# Editing a nanobody against a Vibrio acetyltransferase

The target was a GNAT family N-acetyltransferase from Vibrio. Its binding site consisted mostly of strands and loops, with charged side chains set among hydrophobic ones.

Target sequence: MEISLLAEHPHCVPEIAQWYFTEWASKSPTGTLEKVIVDVKARSENRDKLPLSYIGLQNGVLAGVVELKFREHKKYPEYEHWLGGVYVKSDFRKQGVAKAIIVKALSHADSLGISELYLQTEEKNVSLYAQFGFKELHKAELGITIMVRLKKG

Starting nanobody (VHH, 125 residues): QVQLVESGGGVVQPGRSLRLSCAASGSTDSLRTMGWYRQAPGKQRELVASINRVYDRTNYADSVKGRFTISRDNSKNTMYLQMNSLKPEDTAVYYCYALSIRPTSKDYARPSIYWGQGTQVTVSS

Computed backbone of the complex, before any changes:
């Protein structure tokens, strides 16, 4: 499986945007596919600064995506850098796709000098992210846990 | 506990400069990030700039990029905000903050946020 920056494959933007819209943005009264496309396109324009995305390609087929971005949660503006937008296409699930993309994204975050990387996740996924060195920080809204990965600390 | 002491605020004309300082004292070993928020009358507190203690990574609000510069001294316990080309829109109370994250076990960490008392910056003709 190839792991690559979305910037190397900008033609993937519409499919990723559709995933994010269907999975998350469509459940908000203000969410539109067009807004999601703009956000995903912005992540396709960066290679060495945030926001950016990593994708997984299996035999040239887009299998999954992850984002590195700023201030994902409005209640915690002091939490600067976030891992988010983790999605694996249904046909590729349970094959280590998320793990492979996340490992690459974390390596890149380290090279960019990101010493605190946050995420928010449902309780059922806490043990998954713990495997990558994320520690539980605190609860956010009901059923959501904030985790942090610390470099050198 | 960490205490933050701000200085350097004042009243200046548009286009002029000010330099804010924030000195951290106390239990500073677990500080990860220091920075500045500001709050104008009737508005919500907003991030202005931050600097990460571990890698010296800086971040700026779009409204201040190219005009403001955050830096720190060699001890990493005093931070500065150089504010150039000041505009009336920069008028606010500026608050120093520090984010501490202390690992407590393999699986858990504890965050703390410390705030200074605020220093007034007024930009008026």
């Amino acid at each position: 499986m190839e792991i690559s920056l979305l910037a190397e494959h900008p033609h993937c933007v519409p499919e990723i945007a559709q995933w994010y819209f269907t999975e998350w943005a469509s459940k908000s009264p203000t969410g539109t596919l067009e807004k999601v496309i703009v956000d995903v396109k912005a992540r396709s324009e960066n290679r060495d600064k945030l926001p950016l995305s990593y994708i997984g390609l299996q035999n040239g087929v887009l299998a999954g995506v992850v984002e590195l971005k700023f201030r994902e949660h409005k209640k915690y503006p002091e939490y600067e850098h976030w891992l988010g937008g983790v999605y694996v296409k249904s046909d590729f699930r349970k094959q280590g796709v998320a793990k492979a993309i996340i490992v690459k994204a974390l390596s890149h975050a380290d090279s960019l000098g990101i010493s605190e990387l946050y995420l928010q996740t449902e309780e059922k996924n806490v043990s998954l992210y713990a495997q990558f060195g994320f520690k539980e920080l605190h609860k956010a809204e009901l059923g959501i846990t904030i985790m942090v990965r610390l470099k050198k600390g | 506990q960490v205490q933050l002491v701000e200085s350097g605020g004042g009243v200046v004309q548009p286009g002029r400069s000010l330099r804010l300082s924030c000195a951290a004292s106390g239990s500073t070993d677990s500080l990860r990030t220091m920075g500045w928020y500001r709050q104008a009358p009737g508005k919500q507190r907003e991030l202005v700039a931050s600097i990460n203690r571990v890698y010296d990574r800086t971040n700026y609000a779009d409204s201040v990029k190219g005009r403001f510069t955050i830096s720190r001294d060699n001890s990493k316990n005093t931070m500065y905000l150089q504010m150039n080309s000041l505009k009336p829109e920069d008028t606010a109370v500026y608050y120093c903050y520090a984010l501490s994250i202390r690992p407590t076990s393999k699986d858990y960490a504890r965050p703390s946020i410390y705030w200074g008392q605020g220093t007034q910056v007024t930009v008026s003709s």

Numbering runs sequentially along each chain, not by an antibody scheme. Target residues are labelled as such, and all others belong to the binder.

At the start, the binding loops CDR1 and CDR2 met the area around target S115 and E116, while CDR3 ran along target K135 to L137. Structures and outcomes alike came from computational prediction, with nothing measured in a lab. Each step made one substitution in the template, meaning the best design so far.

## Step 1: Y97W

Y97, in CDR3, only grazed target E78. Y97W was expected to improve binding. The tryptophan rested against target E78, probably because its larger ring reached a side chain that tyrosine could hardly cover. Although Y37 lost its packing on target P77, and N59 its packing on target E80, this variant became the template.

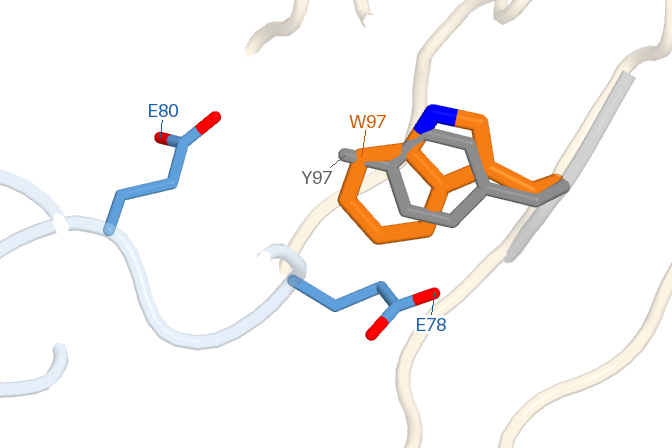
Y97W near target E78 and E80, with the old side chain gray, the new one orange and target residues blue. Dashes in these pictures mark polar contacts in a single prediction; only those that persist from model to model count as bonds in the text.

## Step 2: R57Q

In CDR2, R57 hydrogen-bonded to target H81 and the backbone of target L112. Predicted affinity with R57Q was improved. Glutamine lay against target F70 and E80, and its neighbours N52, Y55 and N59 gained packing, while R32 lost its salt bridge to target E116. A shorter, neutral side chain may have let CDR2 settle more comfortably. R57Q joined the template.

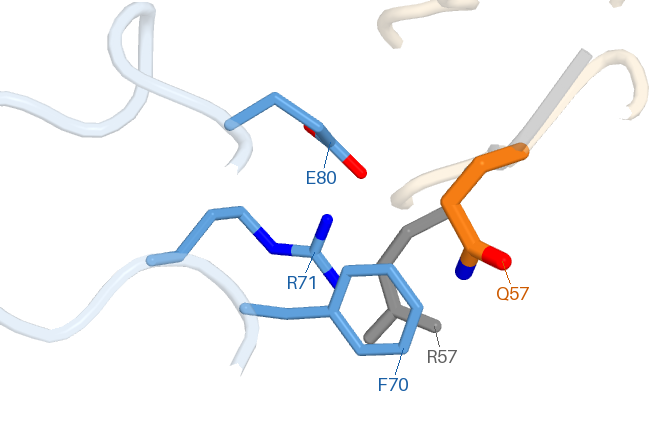
R57Q with target F70, R71 and E80, the old binder laid onto the new pose.

## Step 3: A109T

A109, in CDR3, touched target K135 and paired backbone to backbone with target E136. With A109T installed, the nanobody was predicted to be a far inferior binder. It could not be placed reliably on the target, so its new contacts were unknown. Threonine branches close to the backbone and may have crowded the pairing. The template kept alanine.

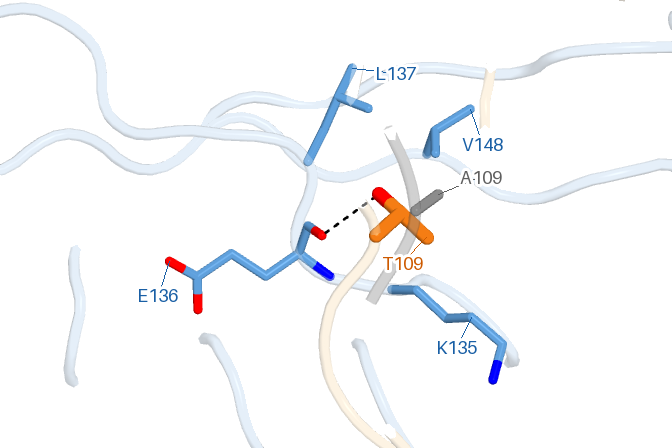
A109T with target K135, E136, L137 and V148.

## Step 4: Y55D

The ring of Y55, in CDR2, leaned on target L112. The model suggested that Y55D hindered recognition of the target. Aspartate hydrogen-bonded to target S115, but N52 and Q57 lost the packing gained in step 2. New polar contacts apparently could not replace an aromatic ring that helped seat the loop, and tyrosine stayed.

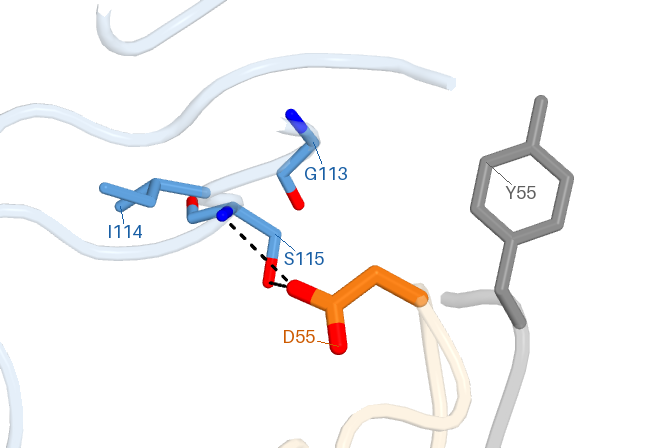
Y55D with target G113, I114 and S115, the old binder laid onto the new pose.

## Step 5: P103L

P103, in CDR3, sat against target K135 and L150. Versus the template, the P103L variant was predicted to bind about equally well. Leucine touched the same partners, suggesting that either nonpolar side chain could cover this patch. Contacts elsewhere were both gained and lost, and the template retained proline.

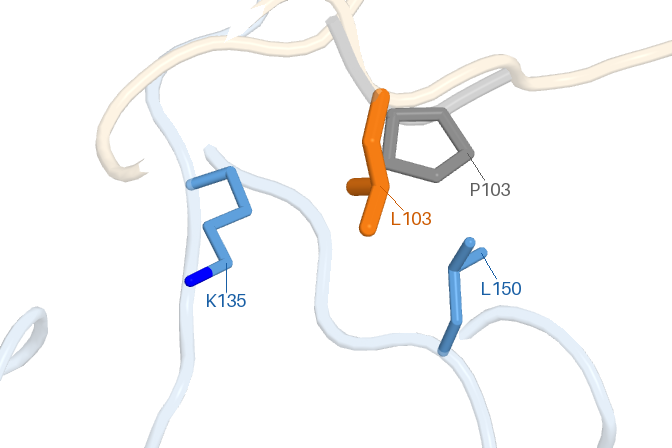
P103L beside target K135 and L150.

## Step 6: Q57I

Q57, in CDR2, lay against target F70 and E80. The binder bearing Q57I was computed to stick to the target less well than the template. Isoleucine instead met target H81, G113 and I114, while Y55 lost contact with target L112. Since glutamine beat both arginine and isoleucine, this position may suit a neutral, flexible, polar side chain. Glutamine remained.

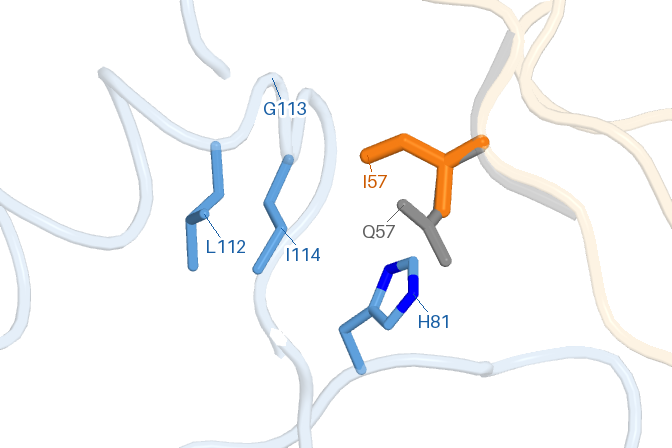
Q57I with target H81, L112, G113 and I114, the old binder laid onto the new pose.

## Step 7: R110K

R110, in CDR3, made only glancing contact with target L137. R110K was expected to weaken binding. Lysine preserved both the positive charge and that marginal contact. Elsewhere, N52 lost its packing on target H81 and Y37 gained some on target E78. These shifts offered no clear explanation, and the substitution was dropped.

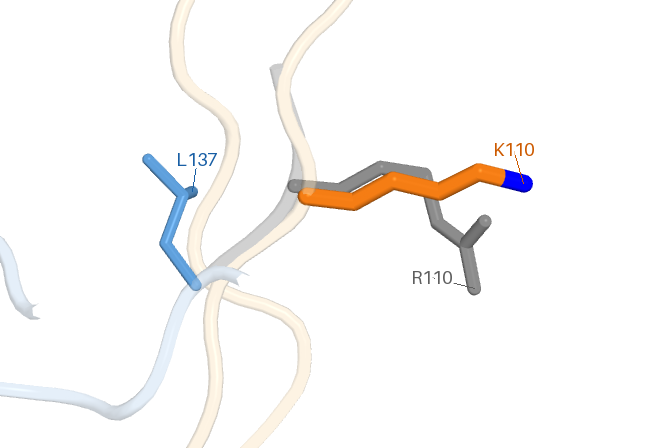
R110K near target L137.

## Step 8: S105D

S105, in CDR3, used its backbone to hydrogen-bond to target K135. Predicted affinity with S105D was severely compromised. That bond survived, but Y55, Q57 and I101 each lost a packing contact. An extra negative charge close to D107 might have disturbed the loop, though the local contacts did not explain so large a drop. Serine was kept.

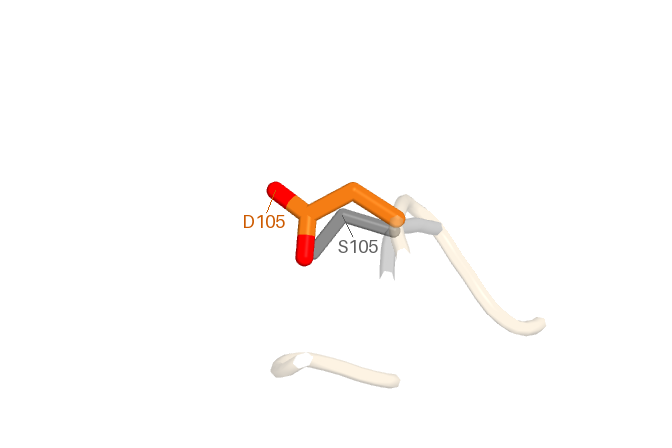
S105D, with no target residue close enough to be drawn.

## Step 9: N52Q

N52, in CDR2, nestled against target E80 and H81. With N52Q in place, the modelled binder proved far inferior. Glutamine formed hydrogen bonds to target H81 and E116, yet Q57 came away from target E80 and I101 from target Y118. The extra methylene may have been too much for a snug spot, despite the new bonds. The template was unchanged.

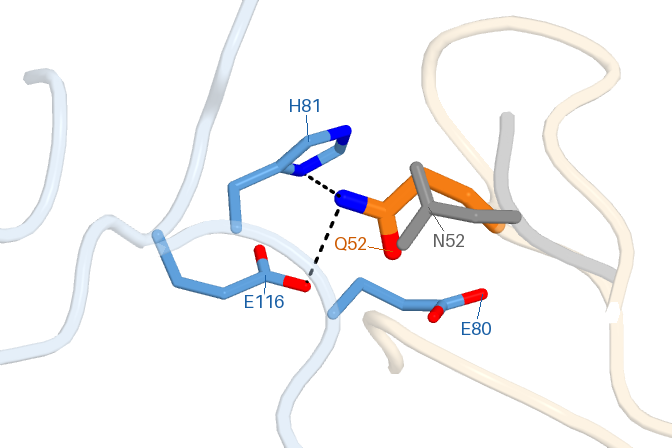
N52Q among target E80, H81 and E116.

## Step 10: K106Y

K106, in CDR3, made a backbone hydrogen bond to target K135. The model suggested that K106Y greatly hindered recognition, and it gave no trustworthy arrangement of the complex. Even where the backbone makes the contact, the side chain can influence loop shape, so the bulky ring or the lost charge may have mattered. Lysine stayed.

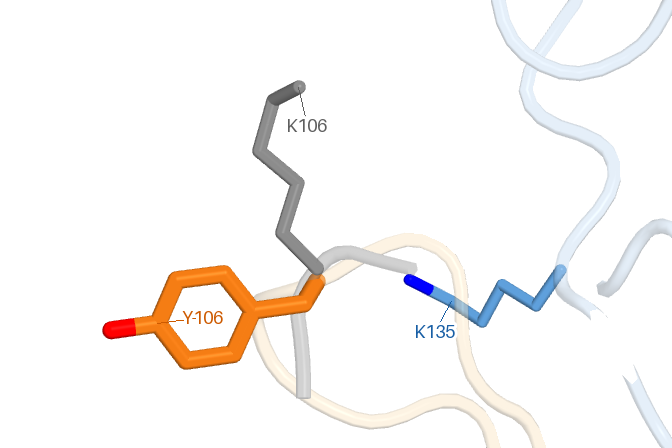
K106Y near target K135, the variant laid onto the earlier design's pose.

## Step 11: P111M

P111, in CDR3, rested on target L137. Versus the template, P111M was predicted to be the weaker binder. Methionine kept that contact and also reached target Y79, but I101 lost its hold on target L137. Proline restricts the backbone, and that stiffness was perhaps worth more than extra reach. The substitution was set aside.

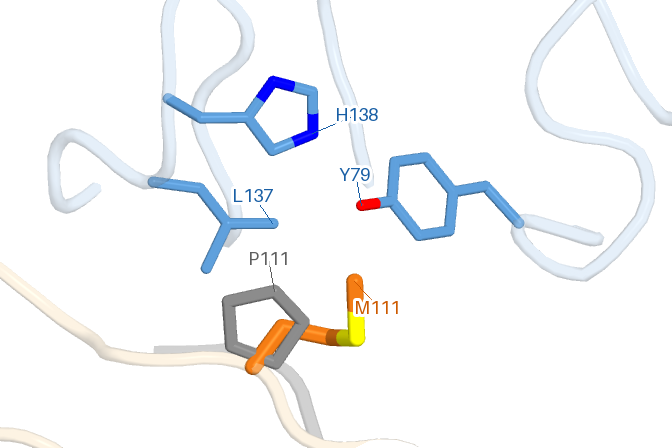
P111M with target Y79, L137 and H138.

## Step 12: N59W

N59, in CDR2, touched target R71. The binder bearing N59W was predicted to stick better than the template. Tryptophan covered both target F70 and R71, plausibly because a broad aromatic ring suits a phenylalanine and the flat, charged end of an arginine alike. T33 also gained packing on target E80 and a hydrogen bond to target E116. N59W was carried forward alongside Y97W and R57Q.

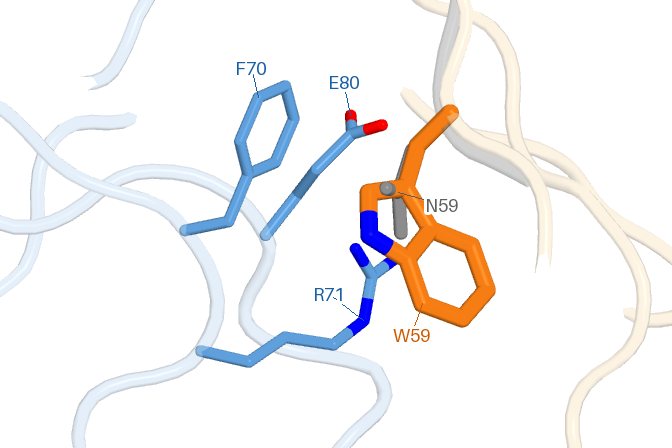
N59W with target F70, R71 and E80, the old binder laid onto the new pose.

## Step 13: P111M on the updated template

With W59 present, P111 still rested on target L137. Here P111M was expected to weaken binding sharply. Methionine again met target Y79 and L137, while contacts shifted in the other loops, with T33 leaving target E80 and V54 leaving target G113. Losses on both templates supported a shaping role for proline, which was retained.

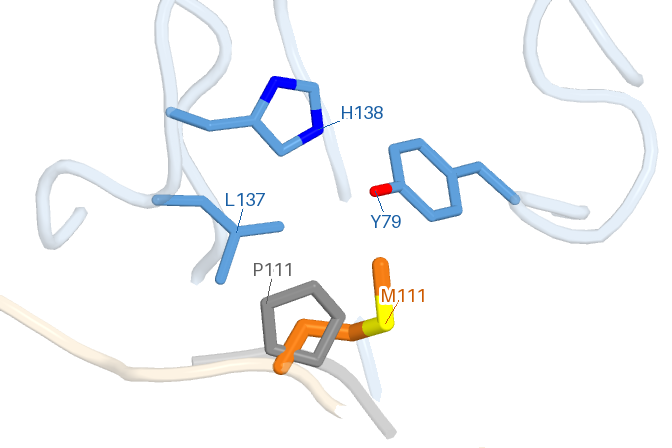
P111M in this step, beside target Y79, L137 and H138.

## Step 14: I113Y

I113, in CDR3, lay against target E78. Computed affinity with I113Y was compromised. Tyrosine hydrogen-bonded to target E78, but framework residue Y37 lost both its bond and its packing there. The new tyrosine seemed to compete for a partner that was already engaged, and the template kept isoleucine.

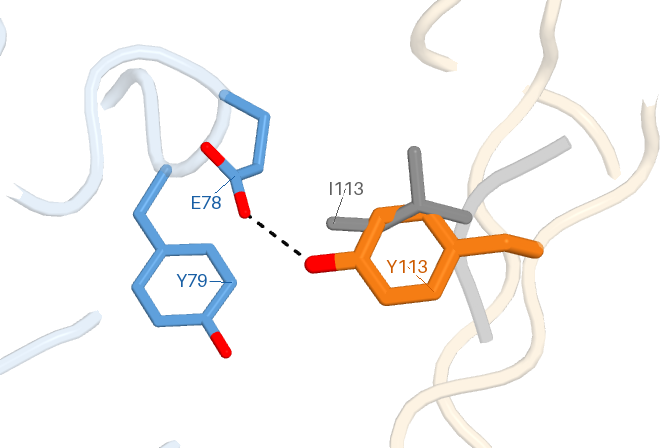
I113Y beside target E78 and Y79.

## Step 15: S50G

S50, in CDR2, hydrogen-bonded to target R71 and E80. With S50G installed, the nanobody was predicted to be a much poorer binder. Glycine made no lasting contact, and packing was lost between T33 and target E80 and between L47 and target R71. The serine hydroxyl probably helped organize this charged patch. S50G was not kept.

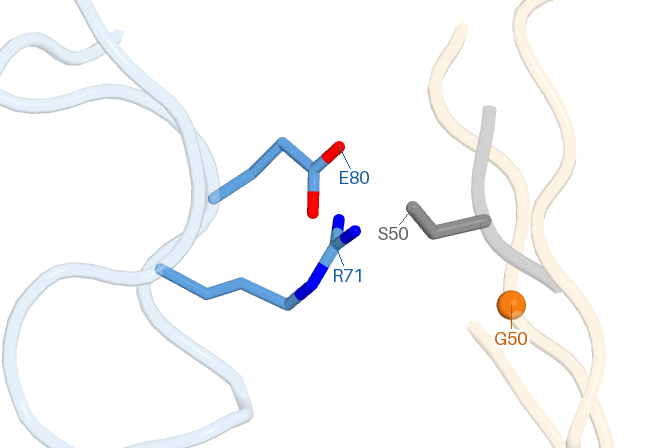
S50G near target R71 and E80.

## Step 16: S50A

S50A removed the same hydroxyl from beside target R71 and E80 but left a methyl group. The model suggested that it strongly hindered recognition. Alanine only brushed target R71, and T33 and L47 again lost contacts. This pointed to the missing hydroxyl, more than glycine's flexibility, as the likely cause of both results. Serine remained.

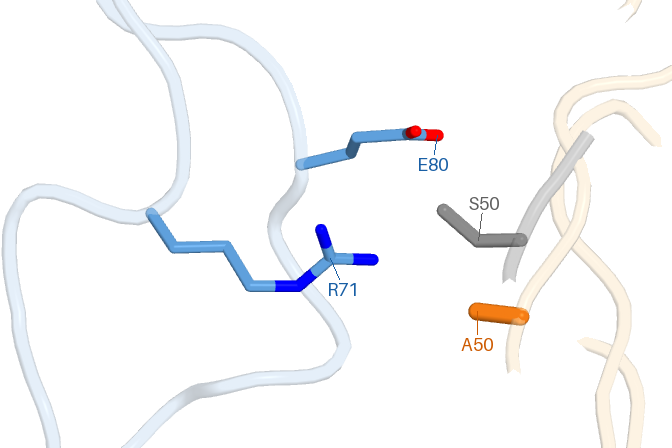
S50A near target R71 and E80.

## The design with R57Q, N59W and Y97W

The best design overall: QVQLVESGGGVVQPGRSLRLSCAASGSTDSLRTMGWYRQAPGKQRELVASINRVYDQTWYADSVKGRFTISRDNSKNTMYLQMNSLKPEDTAVYYCWALSIRPTSKDYARPSIYWGQGTQVTVSS

With these three substitutions, it was predicted to bind far better than the starting nanobody, and its interface was modelled with confidence.

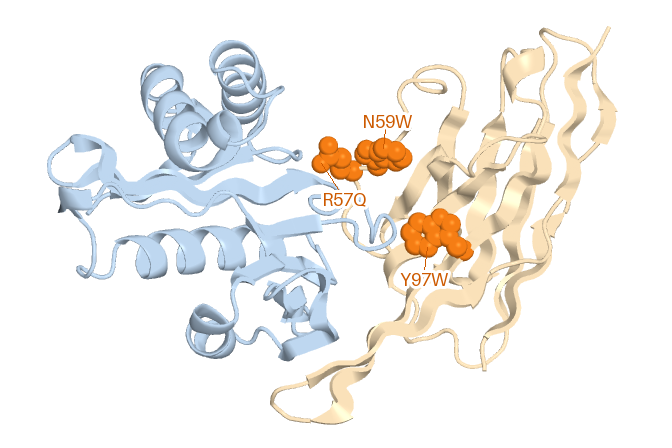
The whole final complex, with the target pale blue, the binder pale orange and the R57Q, N59W and Y97W side chains as orange spheres.

## What this target wants from a binder

The predictions favored broad aromatic side chains at two lightly engaged positions: W59 against target F70 and R71, and W97 against target E78. In CDR2 they also favored a small hydroxyl at 50, a short amide at 52, an aromatic ring at 55 and neutral glutamine at 57. In the best design, Y55 sat among target L50, H81 and L112 to I114, while Q57 reached target K49, L50 and F70.

CDR3 carried the other side of the modelled interface, with backbone bonds to target K135 and E136 and nonpolar packing from I101, P103 and P111. The predictions favored small alanine at 109, proline at 111 and the original S105, K106, R110 and I113, while position 103 tolerated leucine. R32 and T33 at target E116, and Y37 at target E78, also made contacts, but like I101 they were never substituted.

The predictions argued against crowding or loosening CDR3, removing the hydroxyl at 50, and trading established packing for new hydrogen bonds, as Y55D, N52Q and I113Y each did.